Nanobody variants against RusA

Our target was the crossover junction endodeoxyribonuclease RusA: MRIEFVLPYPPTVNTYWRRRGSTYFVSKAGERYRRDVALIVRQQRLKLNLSGRLAIKIIAEPPDKRRCDLDNILKAPLDALTHAGLLIDDEQFDEINIVRGQRVPGGAAGREDLQN

The starting nanobody, numbered sequentially along its chain, was: EVQLVESGGGVVQPGGSLRLSCAASGFTFSDYFMYWYRQAAGIERELIASINTDGDTGYVDSVKGRFTISRDNSENTMYLQMNSLRAEDTGLYYCASSRVDYEDNPLPFLYYWGQGTLVTVSS

Structure prediction before any mutation:
Amino acid sequence: MRIEFVLPYPPTVNTYWRRRGSTYFVSKAGERYRRDVALIVRQQRLKLNLSGRLAIKIIAEPPDKRRCDLDNILKAPLDALTHAGLLIDDEQFDEINIVRGQRVPGGAAGREDLQN
Amino acid sequence: EVQLVESGGGVVQPGGSLRLSCAASGFTFSDYFMYWYRQAAGIERELIASINTDGDTGYVDSVKGRFTISRDNSENTMYLQMNSLRAEDTGLYYCASSRVDYEDNPLPFLYYWGQGTLVTVSS
């Protein structure tokens, strides 16, 4: 099964999580991203709880000319999709591919090609 | 050719109301999930409301109770009724459409944007 969809442009890992000592927790910006993704997942009927091995391709479409290291924006969408109930655990991914796409107004996480 | 054309933006005082429209063409409107996004100057475009193919709606907390999204599939048009407007609602409002493809080779493309309509809330 192959599923394609679009998410809002993610916050970076340092914006999404905050650190307190040796413990990490989701920031207010991260909680907002989680809620936005959960709304999209529900409205697009993607609350599938996929349980198998997964591959994902992400096309990152930044909102402006900002410099962006792709590894810094990878974790937020995977966490948010797991939290939203598309999948059970982001450990399910055997393959993750992220590429830089064209800049779009407002930004997007581009196409999310999910294979099961 | 796919087009999403927003209209209804303007200048309004705090506490006022506006109704935005998004006229769609070039695709089967009733098959697409519809969204409103907004963008304030210097920040990223944010999702504010959505409506699915069955008419079920969703809102972000900052607009819940003040904004109402709706669609008219016979007119290929989505609406946003905005009440109790605040200064922080100022921005460029975009409609967007998408669908999920569970098969291969979606045509047309899954995701479309309008050009935006400006809403200014000022005294």

All the structures and binding effects here were inferred by computation, and none was observed in an experiment.

The first design made two mutations, D56G and Y111L, in the starting nanobody, our initial template. Asp56 in CDR2 had formed a salt bridge with target Arg42, and Tyr111 in CDR3 had rested on target Val6. The variant was predicted to bind less tightly than the template. It could not be placed reliably, and either the lost charge or the lost ring may have mattered.

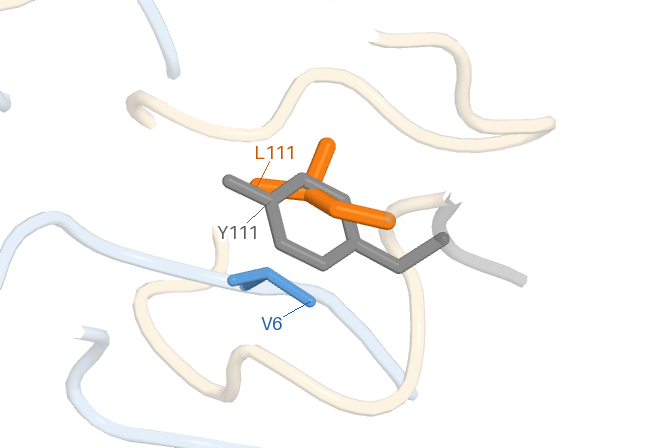
Y111L near target Val6, laid onto the template's pose, with the old side chain gray, the new one orange and the target blue. Throughout, dashed lines are the polar contacts of just the one model drawn; some don't hold up in repeat predictions, and the text doesn't count them.

S98M replaced a CDR3 serine that hydrogen-bonded to Gln44 on a target helix. The computed call was worse. No dependable pose emerged, but methionine is longer and lacks the hydroxyl, so it probably suited this polar contact poorly.

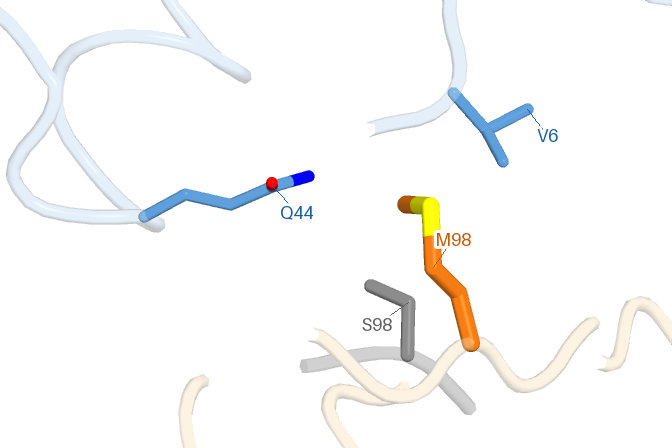
S98M with target Val6 and Gln44.

Next came N52V, D54G and D101I. In CDR2, Asn52 had made a backbone hydrogen bond with target Gln43, and Asp54 a salt bridge with target Arg45. In CDR3, Asp101 had paired backbone to backbone with target Glu4, despite their like charges. Predicted binding decreased. The pose was uncertain, leaving the three effects unresolved.

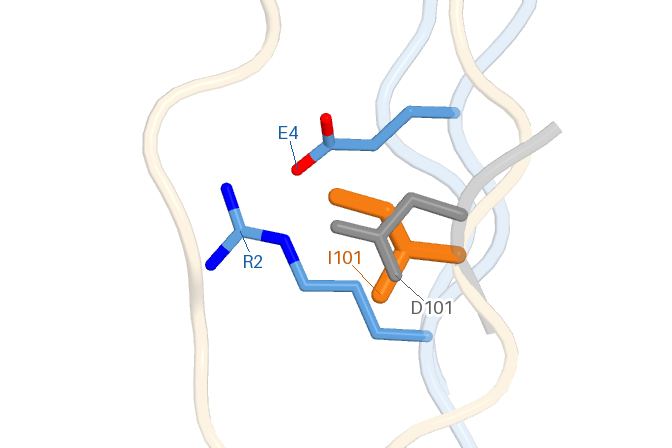
D101I with target Arg2 and Glu4.

N52Y and L110R changed the asparagine bonded to target Gln43 and a CDR3 leucine lying against target Glu4. The modelled complex was less tight than the template's. Its geometry was unclear, though either larger side chain could have been hard to accommodate.

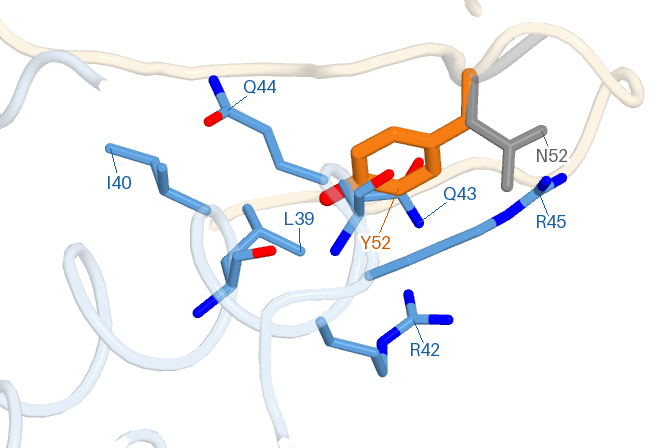
N52Y laid onto the template's pose, near target Arg42, Gln43 and Gln44.

E103G and F109R both fell in CDR3, where Glu103 had grazed target Arg2 and Phe109 had leaned on target Arg111. The prediction came out far better, and this design became the template. Gly103 still only grazed Arg2, and Arg109 found no steady partner. Elsewhere, binder Ser50 and Asp56 gained hydrogen bonds to target Gln43 as Thr57 lost its own, and binder Leu110 gained packing on target Val6. The interface may have settled more favorably, but neither mutation can be credited alone.

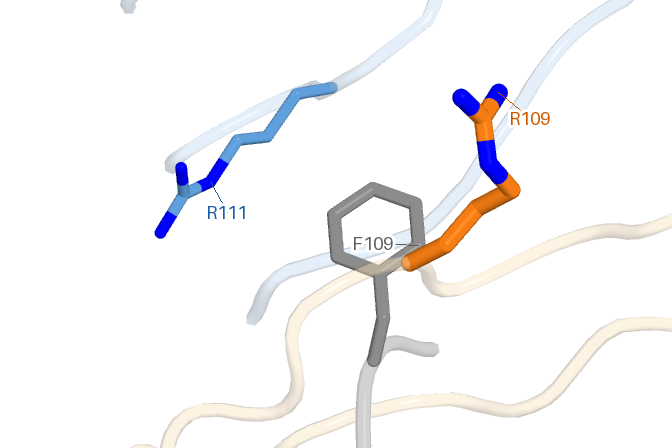
F109R with target Arg111.

G58L added a side chain in CDR2, where glycine had only brushed target Leu39, Arg42 and Gln43. Computed binding fell. The leucine packed against all three, and binder Val60 reached target Arg35, so the contacts did not explain the loss. Perhaps there was too little room beside the helix.

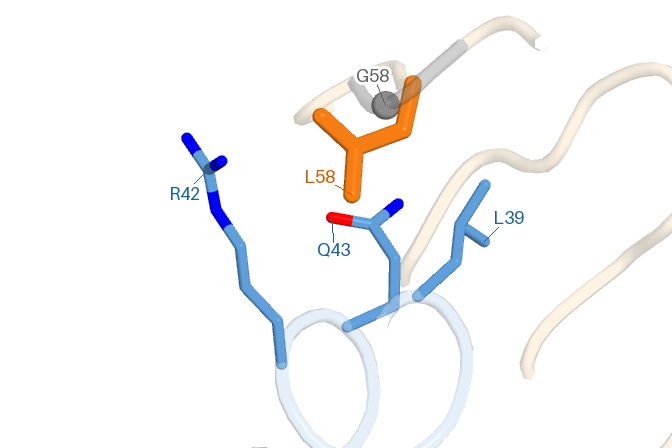
G58L with target Leu39, Arg42 and Gln43.

L110V shortened the leucine that now covered Glu4, Phe5 and Val6 on a target strand. This variant was expected to bind less tightly than the template. Valine kept only a faint contact with Glu4, suggesting that it lacked the necessary reach.

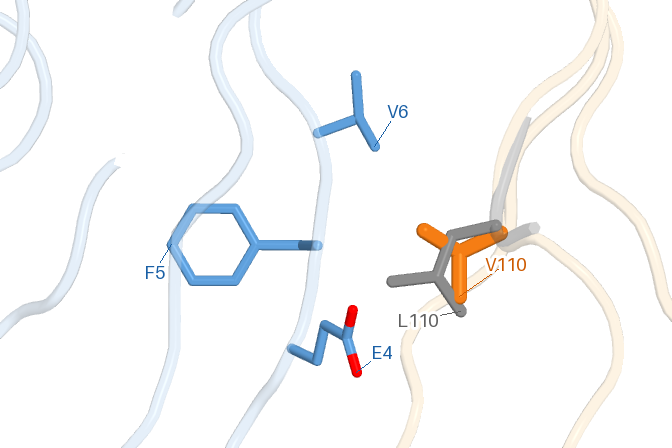
L110V with target Glu4, Phe5 and Val6.

D101N neutralized the aspartate whose backbone paired with target Glu4. The computed verdict was better, and the mutation was carried forward. Asn101 kept the pairing and added a hydrogen bond to Glu4, while binder Gly103 gained a backbone pairing with target Arg2. An amide of similar size had probably turned a repulsion into an attraction.

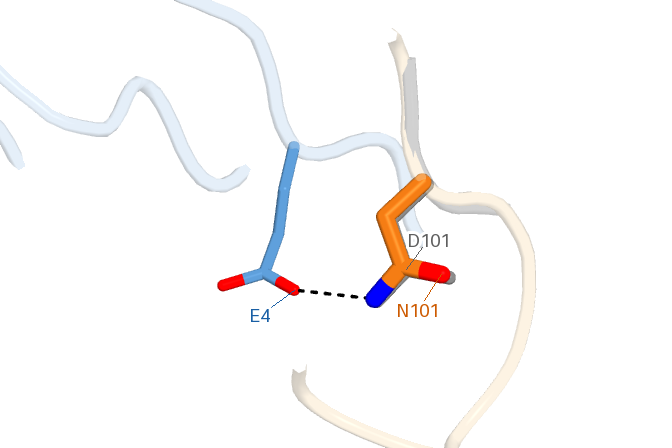
D101N with target Glu4.

V100F enlarged a CDR3 valine nestled against target Gln44 and Leu46. Predicted binding dropped sharply. The ring kept those partners and reached target Ile3 and Phe5, and its neighbors gained contacts too. However, binder Asn52 lost its packing on target Gln43, and binder Leu110 came off target Phe5 and Val6. The extra bulk may have pried those patches apart.

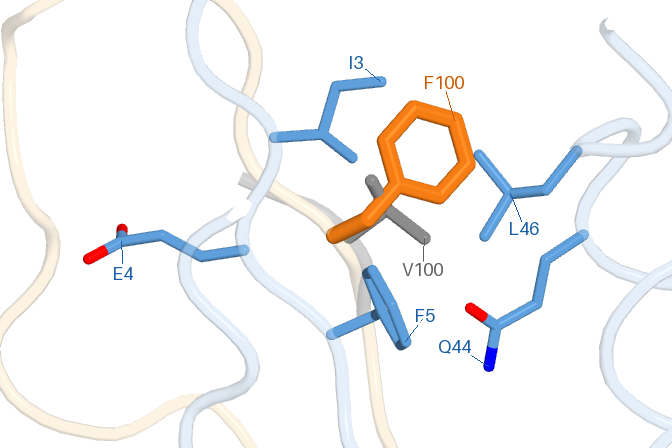
V100F with target Ile3, Phe5, Gln44 and Leu46.

D54N, S98R and L107G came together. Asp54 had made the salt bridge to target Arg45, Ser98 the hydrogen bond to target Gln44, and Leu107 in CDR3 a backbone hydrogen bond to target Arg111. The complex was predicted to be far weaker than the template's. It had no reliable pose. Arginine in the small serine's place was one plausible cause, and the lost acid another.

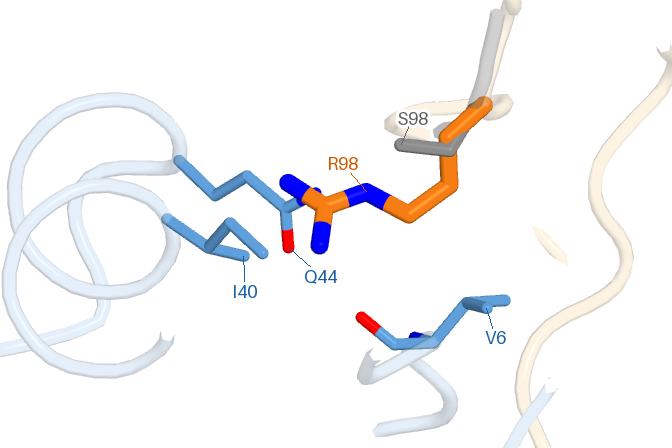
S98R laid onto the template's pose, near target Val6, Ile40 and Gln44.

S50R changed a CDR2 serine that hydrogen-bonded to target Gln43. The modelled result was far worse. The binder could not be positioned with confidence, possibly because a long, charged side chain did not fit so close to the helix.

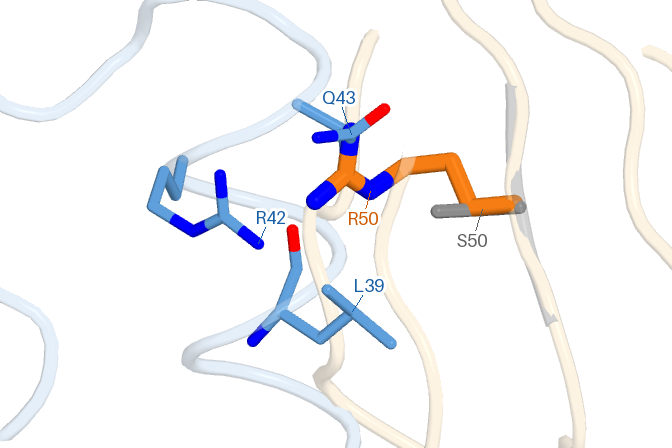
S50R laid onto the template's pose, near target Leu39, Arg42 and Gln43.

N101A trimmed the asparagine that held target Glu4 through both backbone and side chain. Expected binding decreased. Alanine kept only the backbone pairing, which suggested that the amide had contributed something beyond being uncharged.

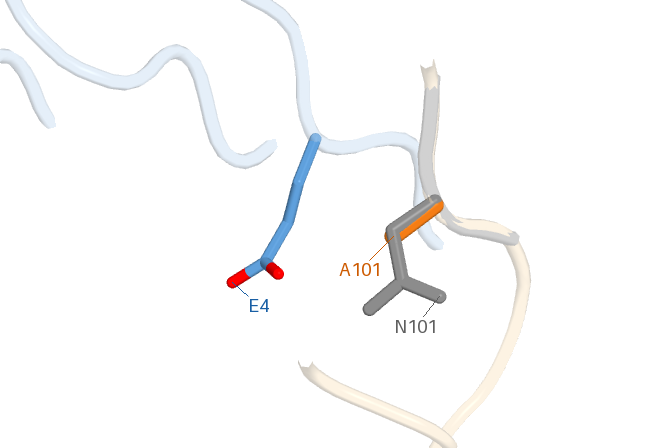
N101A with target Glu4.

D56S replaced an aspartate that, in this template, only skimmed target Gln43. The variant was computed to bind less tightly. Ser56 made a backbone hydrogen bond to Gln43, but binder Asn52 stopped packing there. That loss, or the removal of negative charge near the target's arginines, may have outweighed the new bond.

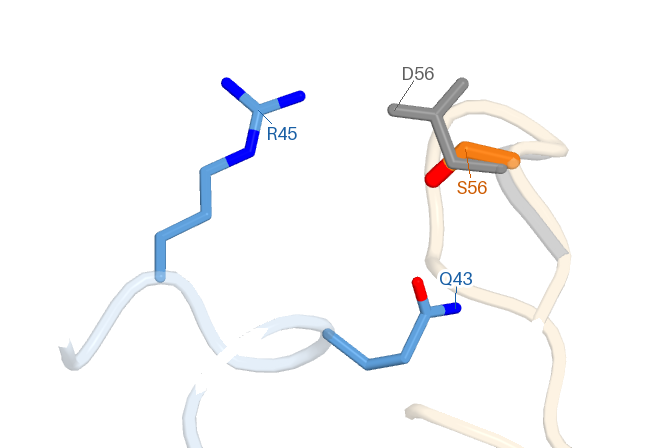
D56S with target Gln43 and Arg45.

G58S and L110I altered the glycine lying lightly against target Leu39, Arg42 and Gln43, and the leucine on target Glu4, Phe5 and Val6. The predicted call was far worse. Ser58 pressed on Leu39 and Gln43, Ile110 kept the leucine's partners, and binder Tyr111 lost target Val104. Given G58L, suspicion fell on position 58, although this pair did not isolate it.

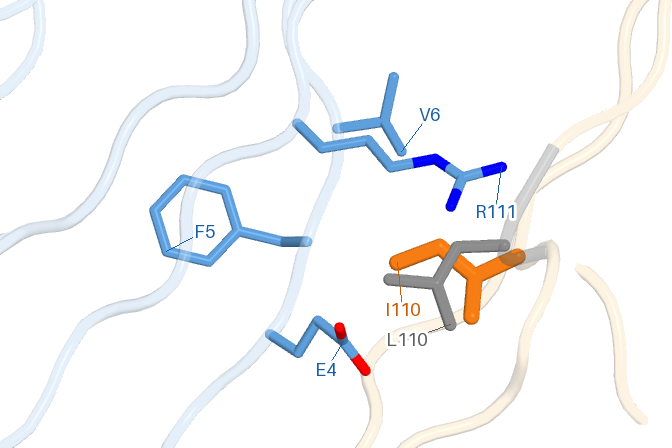
L110I with target Glu4, Phe5, Val6 and Arg111.

L110I then appeared with F33T and T53I. Leu110 had covered the same target strand, Phe33 in CDR1 had lain on target Gln43 and Gln44, and Thr53 in CDR2 had scarcely reached target Arg45. Predicted binding increased, and all three mutations entered the template. Thr33 hydrogen-bonded to Gln44, Ile53 had no stable contact, and Ile110 preserved the strand packing. Binder Tyr35 also gained packing on target Ile40, and binder Ser98 a backbone hydrogen bond to Gln44. A small polar residue may have suited that glutamine better than a ring, though the gain belonged to the group.

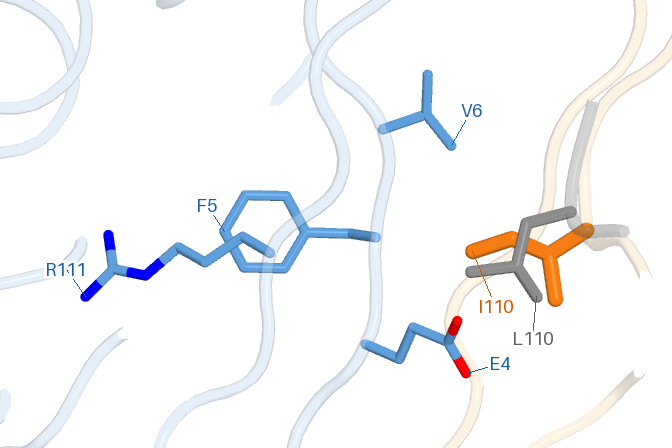
L110I beside target Glu4, Phe5 and Val6.

T33K, D54Q and V100W changed the threonine bonded to target Gln44, the aspartate paired with target Arg45, and the valine against target Gln44 and Leu46. The modelled complex was far less tight than the template's. The binder adopted a different pose, with Lys33 bridging to target Asp89 and Asp90, Gln54 bonding to the backbone of target Tyr24, and Trp100 resting on target Trp17. Presumably the larger side chains no longer fitted the original site.

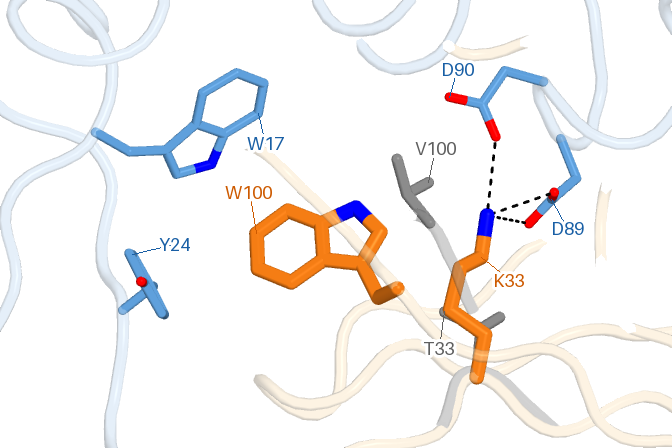
V100W and T33K with target Trp17, Tyr24, Asp89 and Asp90, the old binder laid onto the new pose.

Another design combined N52Y, G58I and R99A. Asn52 had packed against target Gln43 and bonded to its backbone, Gly58 had brushed the target helix, and Arg99 in CDR3 had lightly touched target Glu4, Phe5 and Gln44. The computed call was far worse. There was no trustworthy pose, but added bulk at 52 and 58 echoed earlier setbacks.

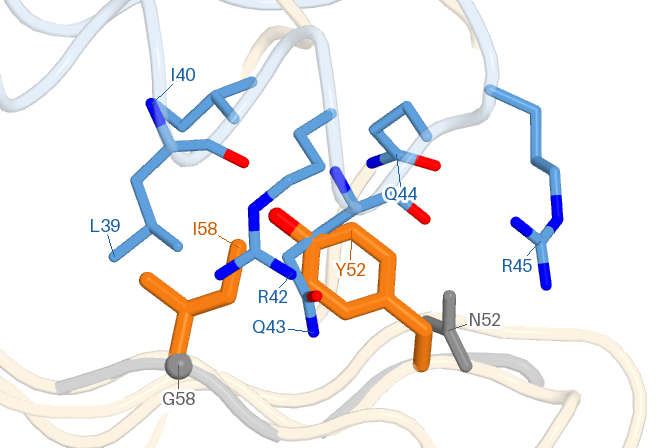
N52Y and G58I laid onto the template's pose, near target Leu39, Arg42 and Gln43.

N52W and Y102M replaced that same asparagine on target Gln43 and a CDR3 tyrosine on target Ile3. Predicted binding fell steeply. With no settled pose, crowding by tryptophan and loss of the tyrosine's packing both remained possible causes.

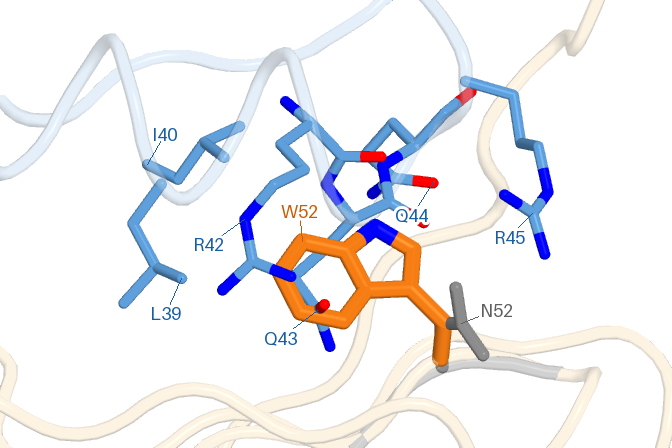
N52W laid onto the template's pose, near target Gln43, Gln44 and Arg45.

V100Y, N101Y and Y111R all lay in CDR3. Val100 had contacted target Gln44 and Leu46, and Asn101 had bonded to target Glu4. Tyr111 had sat on target Val6, Val104 and Ala108 while hydrogen-bonding to target Glu61. The variant was predicted to bind far less tightly than the template. Its placement was uncertain, but the ring at 100 recalled V100F, and arginine seemed ill suited to the largely nonpolar patch around binder position 111.

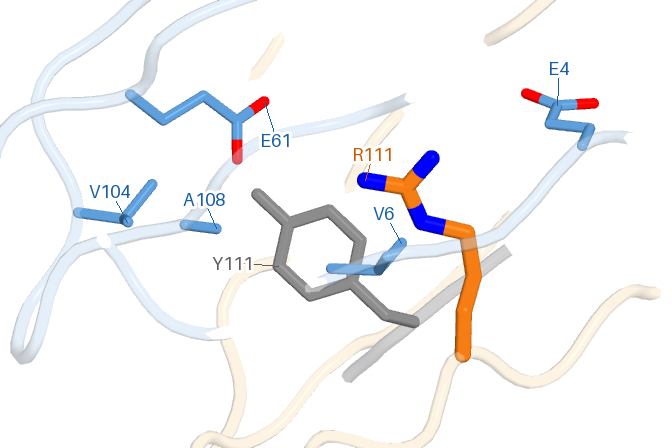
Y111R laid onto the template's pose, near target Val6, Glu61, Val104 and Ala108.

The best design overall therefore carried F33T, T53I, D101N, E103G, F109R and L110I. It was predicted to bind far better than the start, with a confidently modelled interface.

Its sequence was: EVQLVESGGGVVQPGGSLRLSCAASGFTFSDYTMYWYRQAAGIERELIASINIDGDTGYVDSVKGRFTISRDNSENTMYLQMNSLRAEDTGLYYCASSRVNYGDNPLPRIYYWGQGTLVTVSS

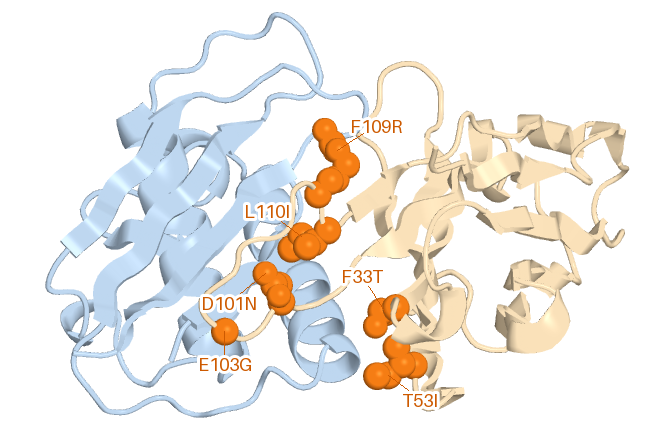
The final complex, with the target pale blue, the binder pale orange and the side chains that differ from the start as orange spheres.

So what did this target want? Around its Gln43 and Gln44, the predictions favored compact hydrogen-bonding residues on the binder: Thr33, Ser50, Asn52 and Ser98, with glycine left at 58. Binder Tyr35 and Leu47 packed against the same helix, and the acidic Asp54 and Asp56 met target Arg45. In the framework, Glu44 and Glu46 added salt bridges to target Arg66 and Arg32, respectively.

Along the target's strand, the predictions favored backbone pairing through binder Asn101 and Gly103, with a neutral amide facing target Glu4. The packing came from a small valine at binder position 100, tyrosines at 102 and 111, and leucine or isoleucine at 110. They disfavored an acid or alanine at 101, a shorter side chain at 110, and added bulk at 50, 58, 98 or 100. The same probably held at 52, which was only changed alongside other positions. Larger residues sometimes touched more of the target and still lowered predicted binding.